Side-chain changes in an antibody Fv designed against EHMT1

The target is histone-lysine N-methyltransferase EHMT1 from Portunus trituberculatus, possibly a single domain of it: MESSHPGNADELTGAMMKEKVTEELIIAVREGDEACMMLALTKDARPEVTVSNNAGKSECLVCIAATEGHDHLLPHLLQAGLSIEGGGTTDRTPLMLAAEKGHTLTVKALLTLGANSLKTDSGGKTVVVVTLVSRGYYR

The starting design is an antibody Fv: VH: QVQLQQPGAELVKPGASVKLSCKASGYISEASFDHWVKQRPGHGLEWIGEINAYRGITNYNEKIQKKATLTADKSSSTAFMQLSSLTSEDSAVYYCARTDIGNGIDVWGAGTTVTVSS VL: DILLTQSPAILSVSPGERVSFSCRASQSVNKNLHWYQQRTNGSPRLLIKYATTLDSGIPSRFSGSGSGTDFTLSINSVESEDIANYYCQQSDKGPLTFGSGTKLEIK

A model of the two together, with the target as the first chain:
Amino acid sequence: MESSHPGNADELTGAMMKEKVTEELIIAVREGDEACMMLALTKDARPEVTVSNNAGKSECLVCIAATEGHDHLLPHLLQAGLSIEGGGTTDRTPLMLAAEKGHTLTVKALLTLGANSLKTDSGGKTVVVVTLVSRGYYR
Amino acid sequence: QVQLQQPGAELVKPGASVKLSCKASGYISEASFDHWVKQRPGHGLEWIGEINAYRGITNYNEKIQKKATLTADKSSSTAFMQLSSLTSEDSAVYYCARTDIGNGIDVWGAGTTVTVSS
Amino acid sequence: DILLTQSPAILSVSPGERVSFSCRASQSVNKNLHWYQQRTNGSPRLLIKYATTLDSGIPSRFSGSGSGTDFTLSINSVESEDIANYYCQQSDKGPLTFGSGTKLEIK
Repeated sequence: MESSHPGNADELTGAMMKEKVTEELIIAVREGDEACMMLALTKDARPEVTVSNNAGKSECLVCIAATEGHDHLLPHLLQAGLSIEGGGTTDRTPLMLAAEKGHTLTVKALLTLGANSLKTDSGGKTVVVVTLVSRGYYR
Repeated sequence: QVQLQQPGAELVKPGASVKLSCKASGYISEASFDHWVKQRPGHGLEWIGEINAYRGITNYNEKIQKKATLTADKSSSTAFMQLSSLTSEDSAVYYCARTDIGNGIDVWGAGTTVTVSS
Repeated sequence: DILLTQSPAILSVSPGERVSFSCRASQSVNKNLHWYQQRTNGSPRLLIKYATTLDSGIPSRFSGSGSGTDFTLSINSVESEDIANYYCQQSDKGPLTFGSGTKLEIK
């Protein structure tokens, strides 16, 4: 059999490569590795990917960056089309996640980039305490 | 390119106040923070605080104990730091500097030398 | 406050040698650690941001590594223009703090 039908092999190889670089993107975001994140995006990784959390909900990359305290990634993720308010099936915003983890300077970055401090989770809890902390620094 | 302009020197008496200016030229972003950094002769760098004029966000080094008050005037692209109740410990070079979210502090003024002397 | 300890206080090397600057944080700052150069009578100049990323216009002989609590700035072939004080600074938690500095001297 001649390998002169590269169309299907090229499409499958491209799809496999895209999924591989999307996994690299997820890892780079968890680790706070800006260079690896930008490289994965250049290689056509899917920035809209979501990842399951321990509660069985899905979270976007902005949520992961906020949970891990990687404020330097936020402008790039927004430029890639992601929402500052997060995504996936989770009811927690990136601002709530950063505040819960005590990432004070990530909270500052989210507020500066326009995150809504008045949003509530499904239990009706707001980030009012986080807003006071970010304005007062270590309240 | 953004540049930050500071006056070169201020001579002040103990117990007085001084208001230091930092005028920006070039693009101003809603994500920009203006920082103030103190350096006494022969010493390292001490962060005083930061201000984002667009969001009304200020953060201070709590060890300063309200020695400094940061303000900004968006229309003139000028940040200010007022130092009050000056003592000899306040004699230093004071830098203004700028960063955007996702960056280090990449733009620095030349510094203002404050000398507190009777 | 996060204490950044730089050691040694003074590094003396010959031109062309490799030199490394150490910065240790009192608690993890993830990769939120930046390096600055300050020449005599000059303002600080950003060299490395977020532990490993060269700032625009910085020569490729500079590099940064580390995460968490242990960080290194390296110059792979020291030049006379590199005589300066070098400071690390963390941005992970407020207040922002600077290390004590390391002075580079050329023999």

The site is mostly helical, with short loops, and centres on target residues 68–75 and 102–113. At the start, heavy-chain F33, E50, R55 and I101 meet target P75, K108, A109, T112 and L113 between them. Heavy-chain N59 lies against target Y137, and light-chain Y50 against target H72. Numbering is sequential along each chain and follows no antibody scheme.

All structures and binding effects described here are computed, and none has been measured. Each trial is compared with the parent, the best design up to that point.

Trial 1. The changes are heavy-chain E50→Y + N52→R, both in CDR-H2. In the parent, E50 packs against target K108 and forms a salt bridge with it, while N52 only grazes target T112. Predicted binding is much weaker, and the parent is kept. The variant has no reliable pose, so its contacts are unknown. A plausible cause is that the pair removes the lysine's negative partner and adds a positive charge nearby, although the two effects cannot be separated.

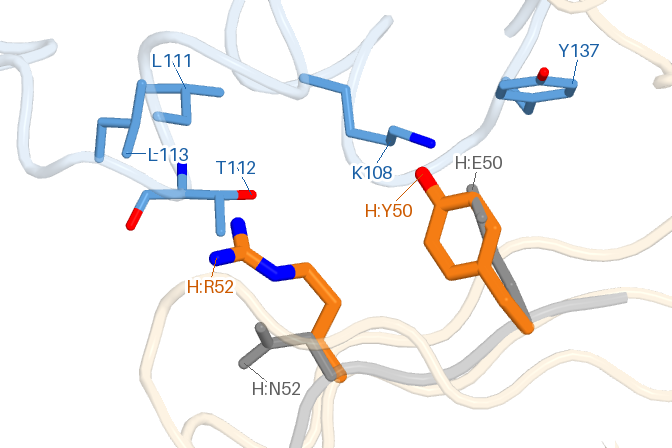
Heavy-chain E50→Y + N52→R near target K108 and T112, overlaid on the parent's pose, with old side chains gray, new ones orange and target residues blue. Here and below, any dashes link polar atoms that lie close in one sampled model; a bond that most other predictions lack is treated as absent in the text.

Trial 2. Light-chain G94→S alters a CDR-L3 residue that lightly touches target L105. The change is predicted to be harmless but brings no gain, and it is not retained. The serine brushes target T104 as well as L105. There seems to be room for a small side chain here, though serine may be too short to bury much surface.

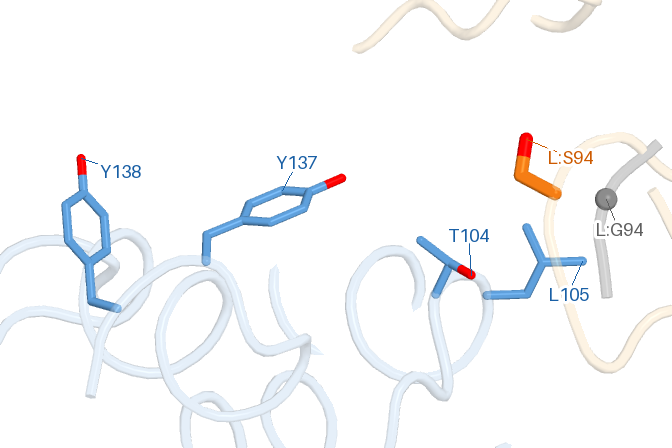
Light-chain G94→S with target T104, L105, Y137 and Y138.

Trial 3. This trial combines heavy-chain R55→F with light-chain A51→V + S91→Y + G94→T. Heavy-chain R55 rests on target T112 and hydrogen-bonds to its backbone. Light-chain S91 and G94 graze target L105, and light-chain A51 has no consistent contact. Predicted affinity decreases sharply, so the parent stands. The model cannot place the variant with confidence. Phenylalanine cannot supply the arginine's hydrogen bond, which may contribute, but any of the four changes could be responsible.

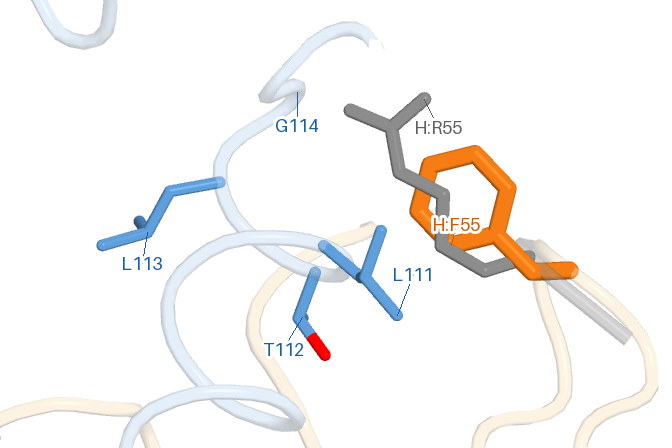
Heavy-chain R55→F beside target L111, T112, L113 and G114, overlaid on the parent's pose.

Trial 4. Light-chain Y50→F removes the hydroxyl from the CDR-L2 ring that packs against target H72. The variant is less likely to bind, by the model, and is set aside. It has no dependable pose. Because the ring is preserved, the result suggests that the hydroxyl matters beside this polar part of the target. The parent's packing contact alone does not explain the loss.

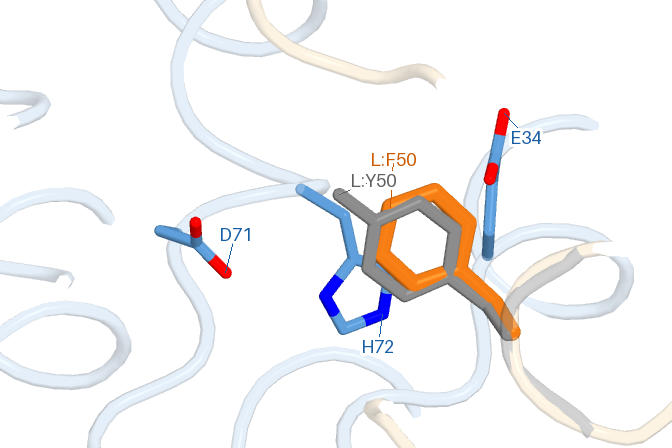
Light-chain Y50→F near target E34, D71 and H72, overlaid on the parent's pose.

Trial 5. Heavy-chain R55→Q + I101→L accompany light-chain Y50→M + G94→L. Heavy-chain I101, in CDR-H3, sits on a largely nonpolar patch formed by target P75, A109, T112 and L113. Heavy-chain R55 bonds to the backbone of target T112, light-chain Y50 meets target H72, and light-chain G94 skims target L105. The combination is predicted to be harmful and is dropped. No trustworthy pose emerges. The loss of the tyrosine, as in trial 4, could be enough, so the result says little about leucine on the nonpolar patch.

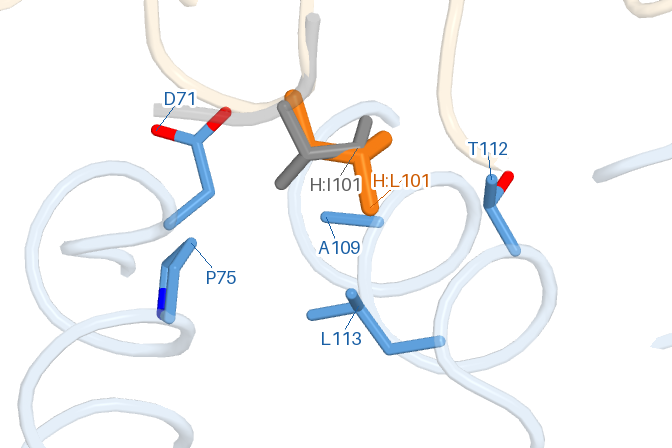
Heavy-chain I101→L with target P75, A109, T112 and L113, overlaid on the parent's pose.

Trial 6. The changes are heavy-chain F33→W + I101→V. F33, in CDR-H1, packs against target K108 and T112, and I101 covers the nonpolar patch. Predicted binding is stronger, and the variant becomes the parent. Tryptophan keeps both of the phenylalanine's contacts and adds a hydrogen bond to target T112, while valine reaches the same four target residues as isoleucine. The indole ring offers both a flat packing face and an NH donor, which suits a lysine's aliphatic stem next to a threonine. That may account for the gain, but neither change is tested alone.

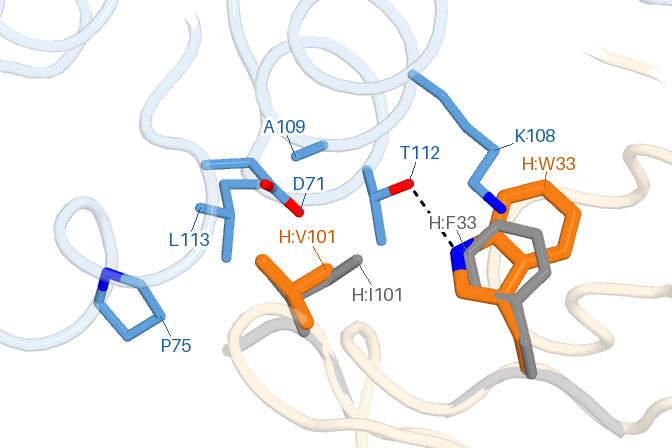
Heavy-chain F33→W + I101→V with target P75, K108, A109, T112 and L113.

Trial 7. Heavy-chain N52→Y + N59→W place two aromatic residues in CDR-H2. N52 barely reaches target T112, and N59 lies against target Y138 in this parent. Predicted affinity decreases, and neither change is kept. The new tyrosine packs on target T112 and the new tryptophan on target T104 and K108, but the pose shifts. Light-chain N30 and N32 gain hydrogen bonds to the backbone of target E68 and G69, respectively, and the backbone of light-chain G94 gains one to target T104. Meanwhile, heavy-chain W33 loses its packing on target T112, and heavy-chain R55 loses its backbone bond there. The added bulk may displace contacts worth more than those it creates.

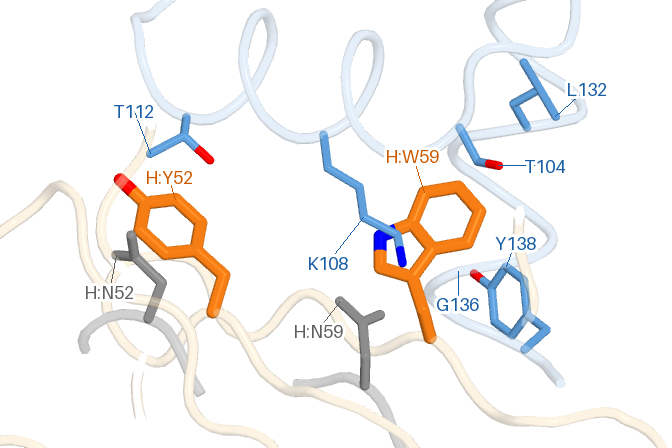
Heavy-chain N52→Y + N59→W near target T104, K108, T112 and Y138.

Trial 8. Heavy-chain E50→S + N59→K are paired with light-chain Y50→N + G94→L. Heavy-chain E50 forms the salt bridge with target K108, and heavy-chain N59 touches target Y138. In this parent, light-chain Y50 hydrogen-bonds to target D71 as well as packing on H72, and light-chain G94 has no stable contact. The variant is far less likely to bind, by the model, and is discarded. Its pose is uncertain. As in trial 1, the salt-bridging acid is removed while a positive charge enters CDR-H2. That may be costly, though the loss of the light-chain tyrosine is another candidate.

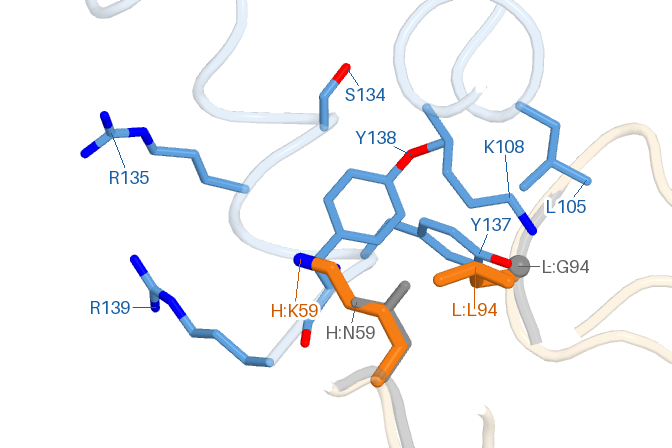
Heavy-chain N59→K and light-chain G94→L near target L105, K108, Y137 and Y138, overlaid on the parent's pose.

Trial 9. The changes are light-chain Y50→L + K93→Y. Y50 engages target D71 and H72, whereas K93, in CDR-L3, just touches target T104. Predicted binding is weaker, leaving the parent in place. Leucine still packs against target H72 but cannot hydrogen-bond to D71, and the new tyrosine only skims target T104, R135 and Y137. Together with trial 4, this suggests that nonpolar packing alone is insufficient at light-chain position 50, although the second change may share the cost.

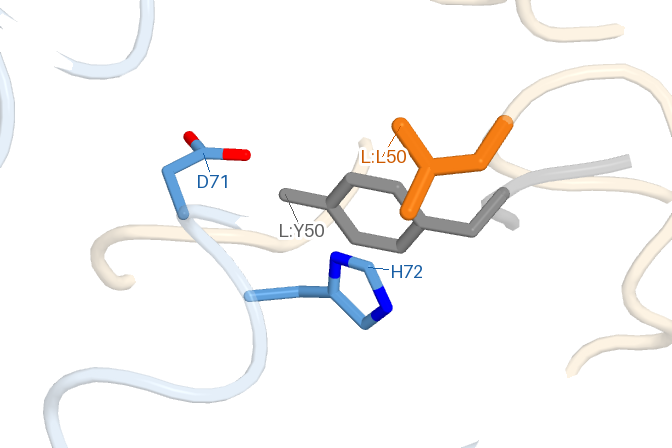
Light-chain Y50→L with target D71 and H72.

Trial 10. Heavy-chain V101→S joins light-chain N32→D + Y50→K + S91→I. Heavy-chain V101 occupies the nonpolar patch, and light-chain Y50 contacts target D71 and H72. Light-chain N32, in CDR-L1, grazes target D71, and light-chain S91 grazes target L105. The set is predicted to be very harmful and is not carried forward. The model finds no convincing pose. Possible causes include a small polar residue on the nonpolar patch, a new acid beside target D71 and the missing tyrosine.

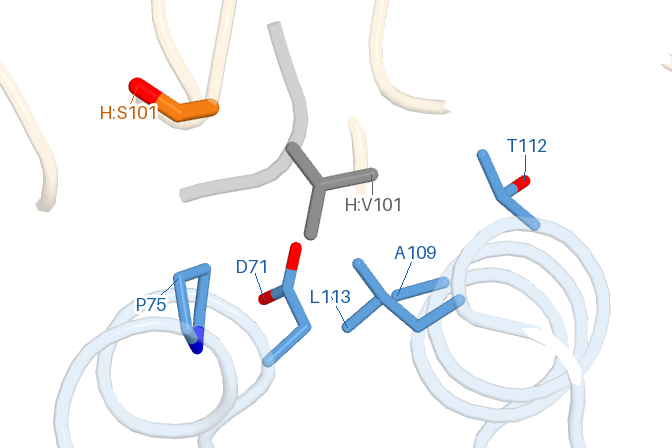
Heavy-chain V101→S with target P75, A109, T112 and L113, overlaid on the parent's pose.

Trial 11. Light-chain S91→E replaces a CDR-L3 serine that makes only slight contact with target L105. Predicted affinity increases, and this variant is the new parent. The glutamate packs against L105, probably through the methylene groups that give it more reach than serine. This single change accounts for the gain, but no salt bridge with the target appears, so the contacts do not show whether its charge helps.

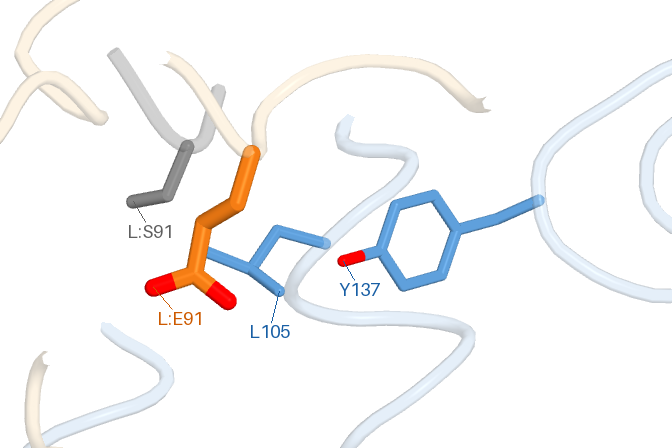
Light-chain S91→E with target L105 and Y137.

Trial 12. Heavy-chain T99→W is combined with light-chain N32→K + A51→I + G94→Y. Heavy-chain T99, in CDR-H3, and light-chain A51 have no lasting target contact. Light-chain N32 now packs on target L105, and light-chain G94 brushes target Y137. The variant is more likely to bind, by the model, and all four changes pass into the parent. Light-chain K32 forms a salt bridge with target D71 and hydrogen-bonds to target T106 and the backbone of G69. Heavy-chain W99 packs against target K108, and light-chain Y94 against target T104 and L105, while light-chain I51 makes no steady contact. The pose also shifts. Heavy-chain R55 gains a bond to the backbone of target L111, light-chain N30 gains one to the backbone of target E68, and light-chain K31 meets target G32. In exchange, heavy-chain W33 stops packing on target T112, and light-chain Y50 loses its packing and hydrogen bond with target D71. A lysine suits this cluster of oxygen atoms, and the two rings probably bury more helix surface, but no one change can be credited.

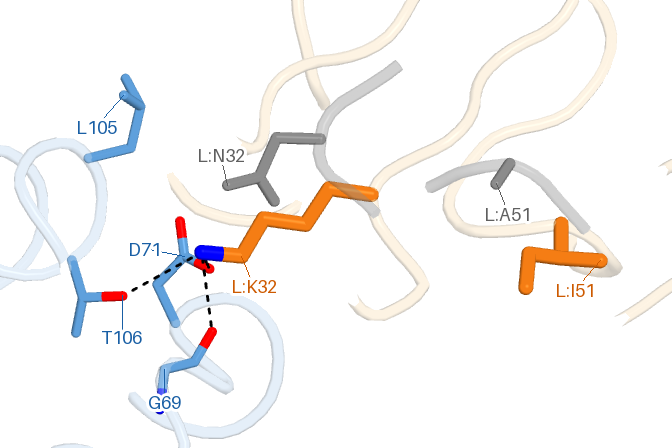
Light-chain N32→K + A51→I with target G69, D71, L105 and T106.

Trial 13. The changes are light-chain K31→R + D92→N. K31, in CDR-L1, rests on target G32, and D92, in CDR-L3, lightly touches target L105. Predicted binding is essentially unchanged, so the parent is retained. Arginine keeps the packing and adds a hydrogen bond to the backbone of target G32, while asparagine grazes L105 as the aspartate does. The extra bond may be worth little if it merely replaces one to water.

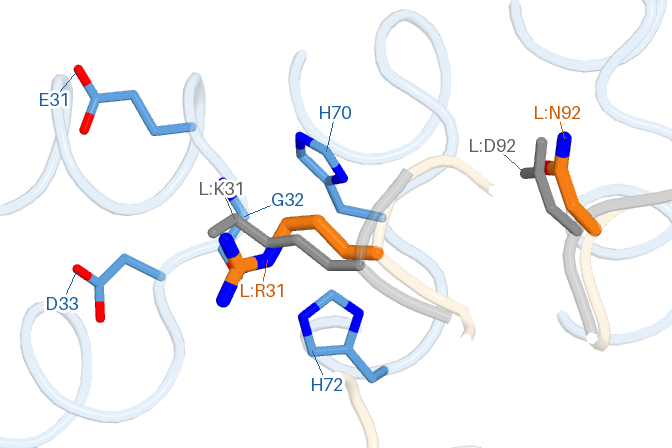
Light-chain K31→R + D92→N near target E31, G32, D33 and H70.

Trial 14. Heavy-chain N59→Y + V101→F are made with light-chain N30→D + D92→P. Heavy-chain N59 no longer has a regular contact, and heavy-chain V101 lies on the nonpolar patch. Light-chain N30 hydrogen-bonds to the backbone of target E68 and G69, and light-chain D92 skims target L105. Predicted affinity decreases greatly, and the changes are dropped. No reliable pose is obtained. Phenylalanine may be too large for the patch, aspartate lacks the amide NH2 that can donate to backbone carbonyls, and proline may distort CDR-L3. The trial cannot distinguish among these explanations.

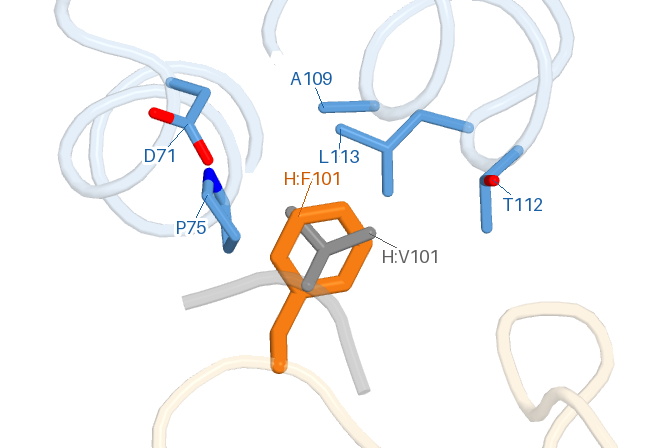
Heavy-chain V101→F with target P75, A109, T112 and L113.

Trial 15. Heavy-chain N52→D is paired with light-chain K31→R. The asparagine has no persistent target contact in this parent, and the lysine packs on target G32. The pair is predicted to be neutral, and the parent stays. The aspartate also makes no steady contact, while the arginine again adds a hydrogen bond to the backbone of target G32. With trial 13, this suggests that the bond contributes little.

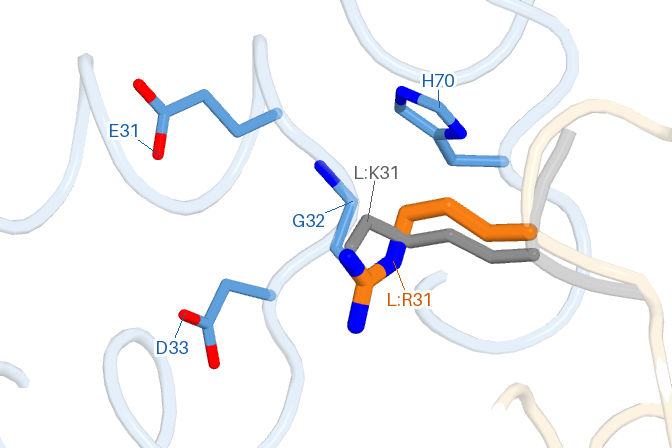
Light-chain K31→R with target E31, G32, D33 and H70.

The best design overall comes from trial 12. It carries heavy-chain F33→W + T99→W + I101→V and light-chain N32→K + A51→I + S91→E + G94→Y. Its predicted binding is much stronger than that of the starting design, and its interface is modelled with confidence.

Its sequences are: VH: QVQLQQPGAELVKPGASVKLSCKASGYISEASWDHWVKQRPGHGLEWIGEINAYRGITNYNEKIQKKATLTADKSSSTAFMQLSSLTSEDSAVYYCARWDVGNGIDVWGAGTTVTVSS VL: DILLTQSPAILSVSPGERVSFSCRASQSVNKKLHWYQQRTNGSPRLLIKYITTLDSGIPSRFSGSGSGTDFTLSINSVESEDIANYYCQQEDKYPLTFGSGTKLEIK

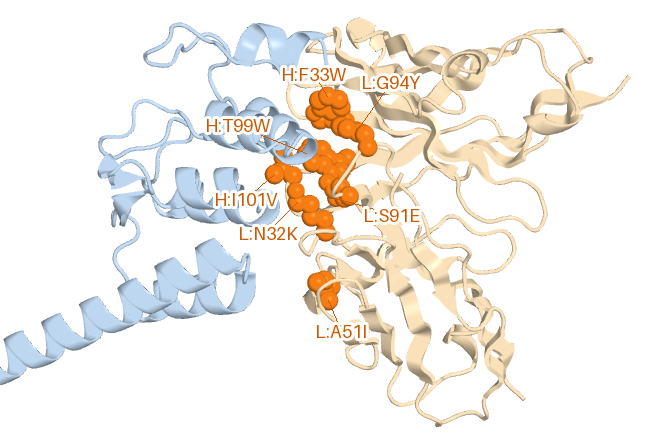
The whole final complex, with the target in pale blue, the binder in pale orange and side chains that differ from the start as orange spheres.

On the heavy-chain side, the predictions favor surrounding target K108 with an acid and aromatic rings, supplied by heavy-chain E50, W33 and W99. Heavy-chain W33 also hydrogen-bonds to target T112, and heavy-chain R55 provides a donor to the backbone of target L111. The patch of target P75, A109, T112 and L113 is suited by a compact, branched, nonpolar residue at heavy-chain 101, either valine or isoleucine.

On the light-chain side, the predictions favor donors facing target E68, G69, D71 and T106, with asparagine at light-chain 30 and a positively charged lysine at 32. Light-chain 31 accepts lysine or arginine against target G32, and tyrosine is preferred at light-chain 50 against target H72. Target T104 and L105 take side chains long enough to pack on them, here light-chain Y94 on both and E91 on L105. In the final model E91 also lies close to the like-charged target D71, a possible liability.

The predictions argue against replacing light-chain Y50, where even phenylalanine weakens modelled binding, and against placing large rings at both heavy-chain 52 and 59. They also disfavor variants that remove heavy-chain E50 or R55, put serine or phenylalanine at heavy-chain 101, or put aspartate at light-chain 30 or 32. Those changes appear only in combinations, so their individual costs remain uncertain.